An arginine, set in a loop right beside an aspartate, is the most distinctive residue at this site on a BrnT family toxin from Leptospira. The charged pair borders a surface rich in isoleucine and phenylalanine, much of it on strands.

The target sequence is: MILWDEAKNNKLKRERGVSFETVEQMILDRKITDIIDTPSGNHPGQESFVIKIQDQYYYVPFKIVDRDIILITIIPTRKLRRRYEK

The starting minibinder, 91 residues long, is: SREEAFEILKRGIEEGATAEDIDAFVQEHRGEASQLSREELQRLLRIIRERGIDAAIAKQILYKHLVVKAASKKERRRYIYKKIDAIARSR

All the structures and binding outcomes that follow are computed, and none has been measured. Each variant is made from the parent, the best design so far, and compared with it. Edits always refer to the binder. The first parent is the starting design, which has no reliably predicted position on the target.

Combining p.Glu28Ile, p.Lys73Pro and p.Ile87Val gives a poorer predicted binder than the parent. The first edit lies in helix 2 and the others in helix 5. Proline tends to disrupt helices, but neither design docks convincingly, so no contact explains the result and no single edit can be blamed.

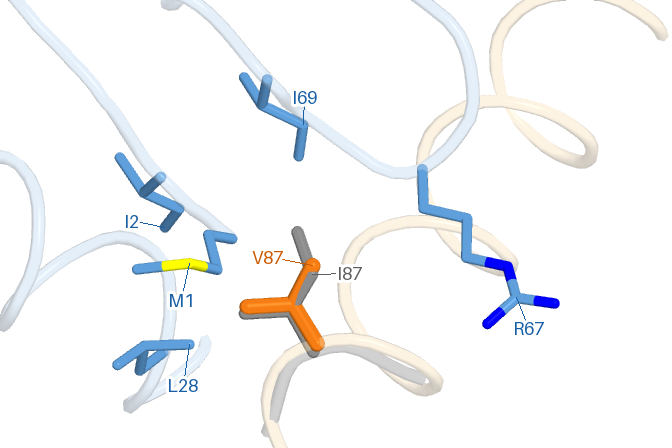
The binder's p.Ile87Val edit is shown with target Met1, Leu28 and Ile69, with the old side chain gray, the new one orange and target residues blue. Only one of the repeated predictions is pictured each time, with dashes for its possible hydrogen bonds; a bond that most other predictions lack is treated as absent in the text.

With p.Ser34Arg, predicted binding is essentially unchanged. A long, positive side chain replaces a small polar one in helix 2, yet the binder's placement remains uncertain. The parent keeps its serine.

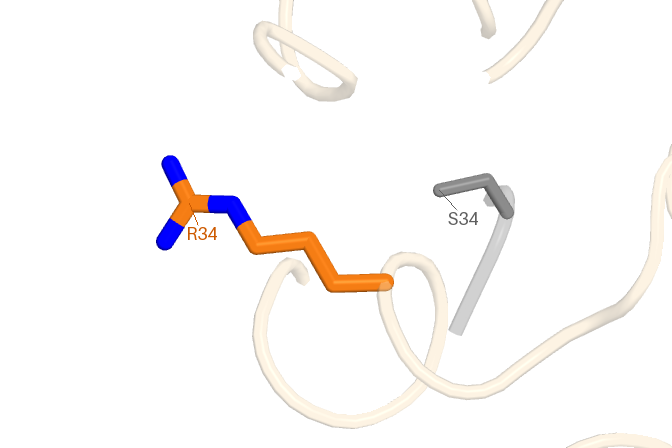
The p.Ser34Arg edit is shown with the old binder overlaid on the new pose and no target residue near enough to draw.

The variant carrying p.Lys73Asn, p.Tyr81Ile and p.Ile87Leu scores below the parent. Helix 5 gives up a positive charge and an aromatic ring, and one of its aliphatic side chains changes shape. Without a trustworthy complex, these effects cannot be traced to contacts.

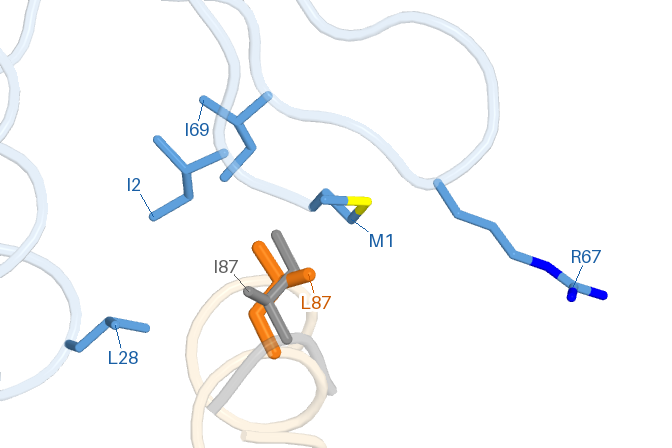
The p.Ile87Leu edit is shown with target Met1, Ile2, Leu28, Arg67 and Ile69.

On its own, p.Ile84Phe is a predicted loss. This helix 5 position stays hydrophobic but becomes bulkier and aromatic. Shape may therefore matter here, although the docking is too uncertain to show how.

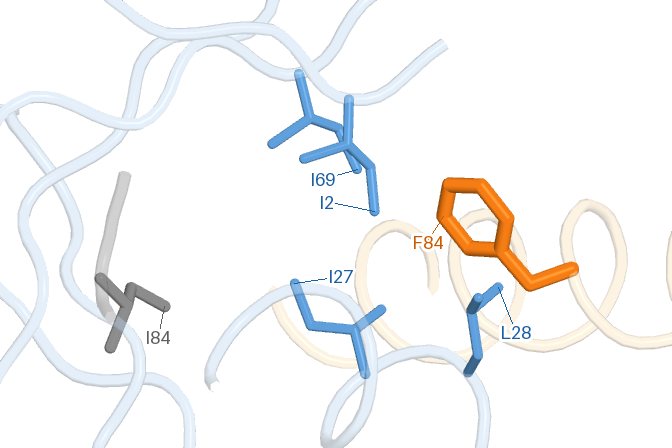
The p.Ile84Phe edit is shown near target Ile27, Leu28 and Ile69, with the old binder superposed on the new pose.

Together, p.Glu28Leu, p.Ser34Arg and p.Arg76Asp yield a variant predicted to bind more weakly. The arginine at binder position 34 made little difference alone, which casts suspicion on the lost charge in helix 2 or the reversed charge in helix 5. There is still no dependable interface to help decide between them.

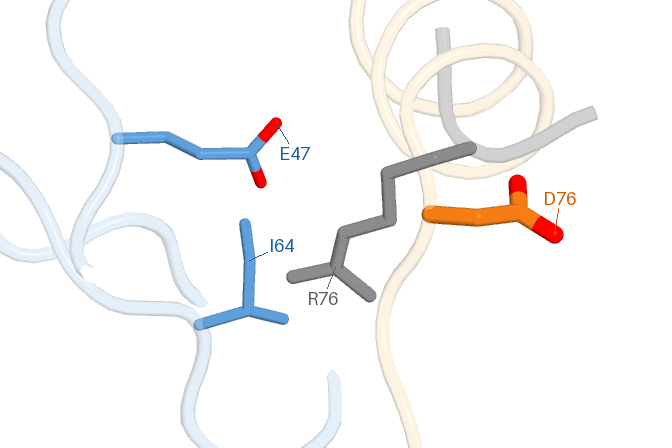
The p.Arg76Asp edit is shown with target Glu47 and Ile64.

The p.Arg30Tyr variant scores about level with the parent. Trading a positive charge for an aromatic ring in helix 2 leaves the binding mode unresolved, and the starting design remains the parent.

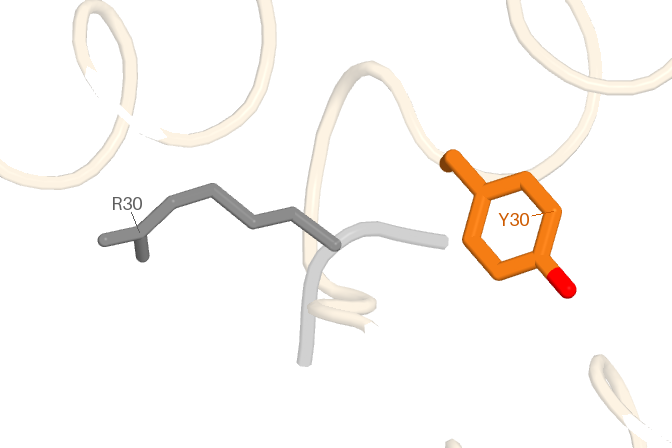
The p.Arg30Tyr edit is shown with the old binder laid over the new pose and no target residue within drawing range.

Making p.Gln27Arg, p.Lys83Leu and p.Asp85Asn at once produces a large predicted gain. The binder now takes up a defined position on the target. In helix 5, its Leu83 grazes target Ile64 and its Asn85 forms a hydrogen bond with target Arg30, while its Arg27, in helix 2, makes no lasting contact. Leucine plausibly suits a hydrophobic neighbor better than charged lysine does, but the edits arrive together and none can take the credit alone. All three are carried into the new parent.

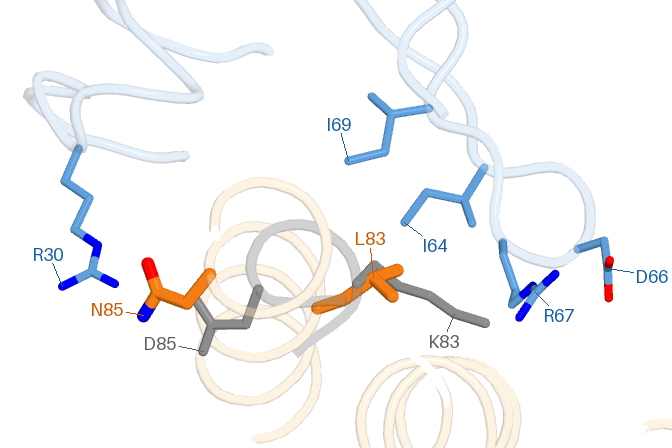
The p.Lys83Leu and p.Asp85Asn edits are shown with target Arg30, Ile64, Asp66, Arg67 and Ile69.

With p.Ile80Thr, the design is a poorer predicted binder. The parent's Ile80, in helix 5, rests against target Ile35, Phe62 and Ile64, all on strands. Threonine is branched like isoleucine but smaller and polar, and it reaches only Phe62. Binder Leu83 settles more firmly on target Ile64, apparently too little to make up for the lost hydrophobic cover.

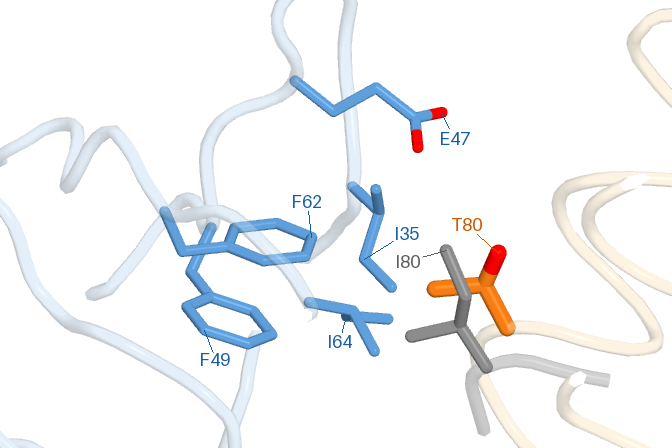
The p.Ile80Thr edit is shown with target Ile35, Phe49, Phe62 and Ile64.

The p.Ile87Trp variant scores far below the parent. Near the end of helix 5, isoleucine sits against target Ile69, whereas tryptophan lies on target Met1, Ile2 and Leu28. Binder Gln60 comes away from target Arg67, and binder Asn85 loses its hydrogen bond to target Arg30. Binder Asp23 no longer sits near the like charge of target Asp66, but any relief seems outweighed. The large ring probably finds its new partners by shifting the rest of the interface.

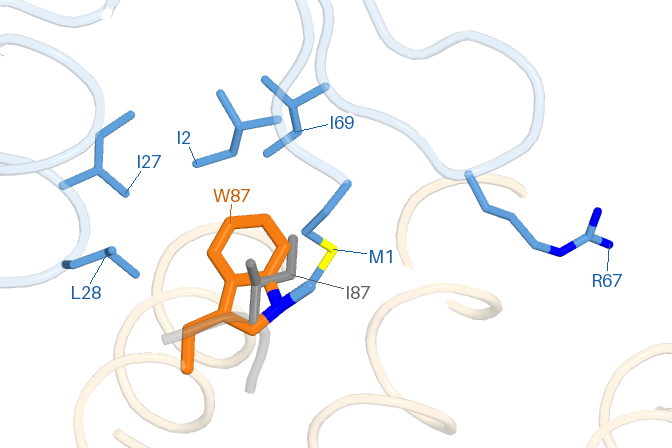
The p.Ile87Trp edit is shown with target Met1, Ile2, Leu28 and Ile69.

After p.Ile57Leu, the binder is predicted to bind more tightly. Isoleucine at this helix 4 position only brushes target Arg67, while leucine packs against it. Arginine has a hydrocarbon stretch below its charged tip, and leucine, which branches farther from the backbone, may meet it more easily. Binder Leu83 also closes onto target Ile64. Around target Asp66, both the unfavorable approach of binder Asp23 and a salt bridge from binder Lys64 disappear. Leu57 joins the parent.

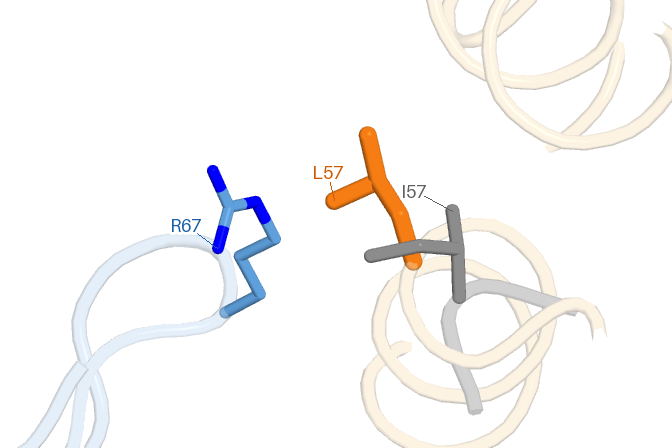
The p.Ile57Leu edit is shown with target Arg67.

The combination of p.Leu57Gln, p.Arg76Asn and p.Tyr81Met is a large predicted loss. In the parent, Leu57 leans on target Arg67, Arg76 forms a salt bridge with target Glu47, and Tyr81 covers target Ile32 and Ile35. The edits make the first polar, neutralize the second and take the ring from the third. The complex can no longer be modelled with confidence, and each edit's share is unknown.

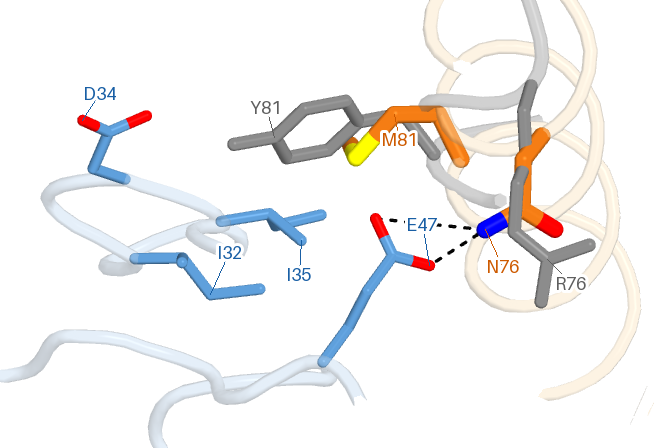
The p.Tyr81Met and p.Arg76Asn edits are shown with target Ile32, Asp34, Ile35 and Glu47.

Applied to the parent that now contains Leu57, p.Ile87Trp again gives a much poorer predicted binder. The tryptophan exchanges target Ile69 for Met1. Binder Leu57 and Gln60 both lose their packing on target Arg67, and binder Leu83 loses its packing on target Ile64. Similar results in two backgrounds suggest that the ring is too large for the binder to seat properly.

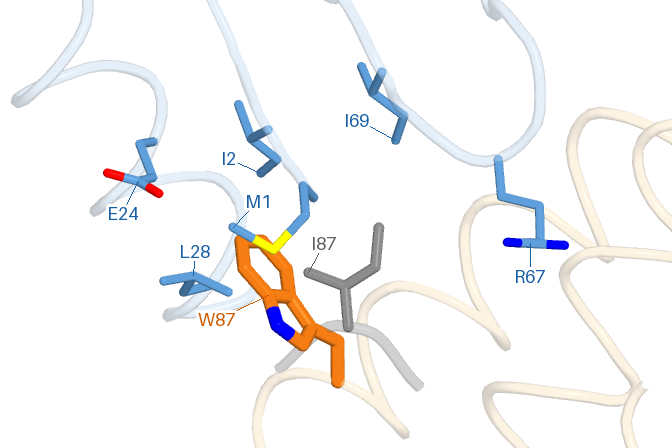
The p.Ile87Trp edit is shown with target Met1, Ile2, Leu28, Arg67 and Ile69.

The p.Leu83Ile variant is predicted to bind far more weakly. Locally it looks attractive, since isoleucine keeps the contact with target Ile64 and adds Ile69. Binder Arg77, Tyr79 and Ile80 also gain contacts, with target Asp34, Ile64 and Phe49 respectively. In helix 4, however, Leu57 and Gln60 lose their hold on target Arg67, as does Lys64 on target Asp66. The altered branching seems to favor helix 5 packing at the expense of helix 4's grip on that loop.

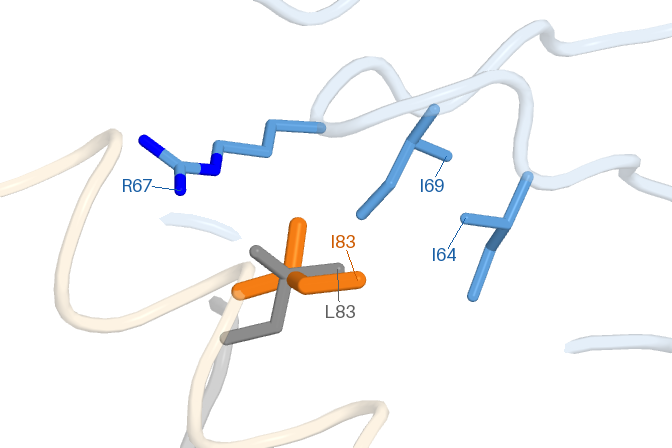
The p.Leu83Ile edit is shown with target Ile64, Arg67 and Ile69.

Introducing p.Arg77Lys makes no appreciable difference to predicted binding. The parent's Arg77, in helix 5, forms a hydrogen bond to the backbone of target Ile35, packs against Ile35 and Ile36, and makes salt bridges with Asp37 and Glu47. Lysine keeps only the Ile35 packing and pairs with target Asp34 instead. This acidic region appears to accommodate either positive side chain, and the parent retains arginine.

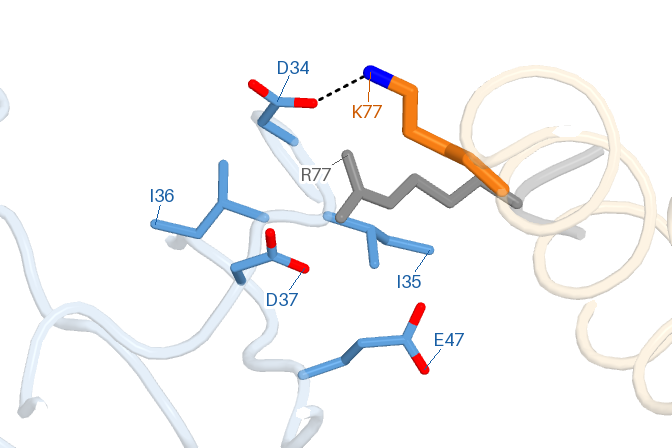
The p.Arg77Lys edit is shown with target Asp34, Ile35, Ile36, Asp37 and Glu47.

With p.Ile80Leu comes a steep predicted loss. Leucine still meets target Ile35 and Phe62 but misses Ile64. Binder Leu83 also loses its packing on target Ile64, and binder Ile84 loses its packing on target Ile69. Threonine here kept the branching without the bulk, and leucine keeps the bulk with different branching. Both fare worse, so the position probably needs isoleucine's particular size and shape.

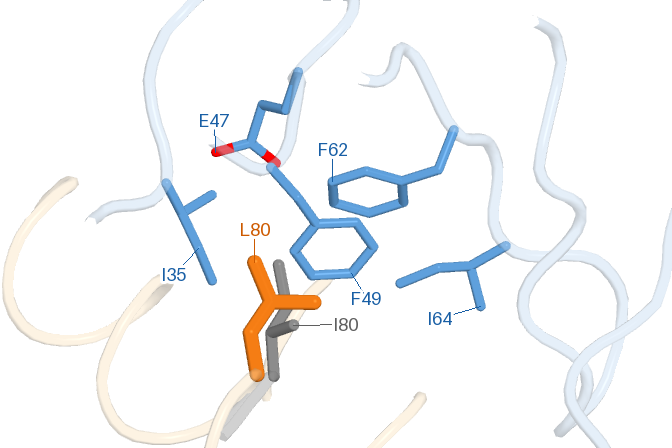
The p.Ile80Leu edit is shown with target Ile35, Phe49, Phe62 and Ile64.

The p.Tyr81Phe variant falls far below the parent in predicted binding. Either ring lies against target Ile32 and Ile35, so the contacts do not explain the drop. The only chemical difference is tyrosine's hydroxyl, which evidently matters to the prediction although it has no identified partner.

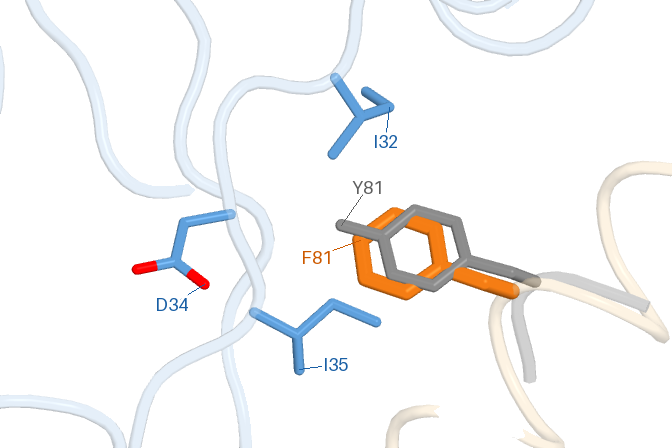
The p.Tyr81Phe edit is shown with target Ile32, Asp34 and Ile35.

With p.Ile87Phe, the design is predicted to bind much more weakly. Phenylalanine preserves the contact with target Ile69 and adds Met1, and binder Arg91 gains a salt bridge to target Asp29. Yet binder Leu57 and Gln60 slip off target Arg67, and binder Leu83 loosens from target Ile64. Tryptophan caused the same losses in this parent, which points to aromatic bulk disturbing the wider fit even when Ile69 stays in reach.

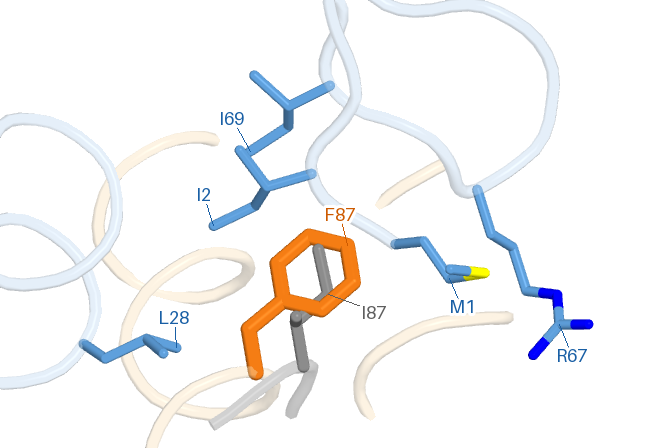
The p.Ile87Phe edit is shown with target Met1, Arg67 and Ile69.

The p.Asn85Asp variant is a better predicted binder than the parent. Restoring the starting aspartate turns a hydrogen bond with target Arg30 into a salt bridge. The two side chains are nearly the same shape, so the added charge attraction is the likely reason. The edit is kept, and it suggests that the earlier three-edit gain owed more to binder Arg27, Leu83 or both than to Asn85.

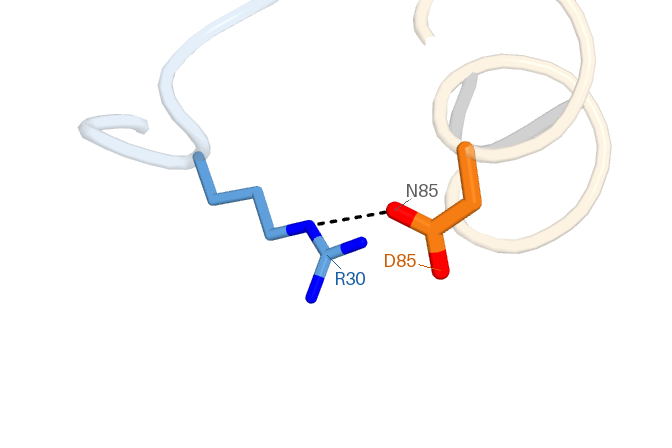
The p.Asn85Asp edit is shown with target Arg30.

This variant is the best design overall, scoring far above the start and with a confidently predicted interface. Its net edits are p.Gln27Arg, p.Ile57Leu and p.Lys83Leu.

Its sequence is: SREEAFEILKRGIEEGATAEDIDAFVREHRGEASQLSREELQRLLRIIRERGIDAALAKQILYKHLVVKAASKKERRRYIYKLIDAIARSR

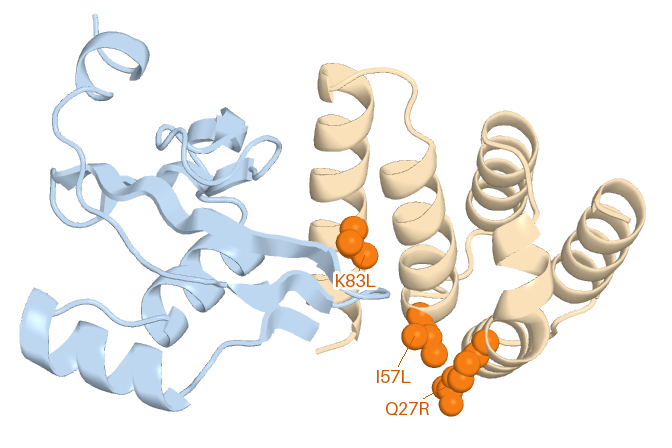
The whole final complex is shown with the target pale blue, the binder pale orange and side chains that differ from the start as orange spheres.

Against this target, the predictions favor a helix that lays closely fitted hydrophobic side chains over the strands. In binder helix 5, that means Ile80 on target Ile35, Phe62 and Ile64, Leu83 on target Ile64, and Ile87 on target Met1 and Ile69. Binder Ile84 sits on target Ile27, Phe49 and Ile69, and binder Tyr81 is preferred with its hydroxyl, over target Ile32 and Ile35. Binder Ala88 and Arg91 extend the packing to target Leu28.

Around this core, the modelled interface pairs opposite charges. Binder Asp85 meets target Arg30, while binder Lys73, Arg76 and Arg77 face target Asp37 and Glu47, with lysine doing about as well at position 77. Helix 4 holds the target's Asp66 and Arg67 loop through Leu57, Gln60 and Lys64, and leucine is favored over isoleucine at position 57.

The predictions disfavor large aromatic rings at binder position 87, threonine or leucine at 80, isoleucine at 83 and phenylalanine at 81. They also weigh against edits that add local contacts while drawing helix 4 away from target Arg67.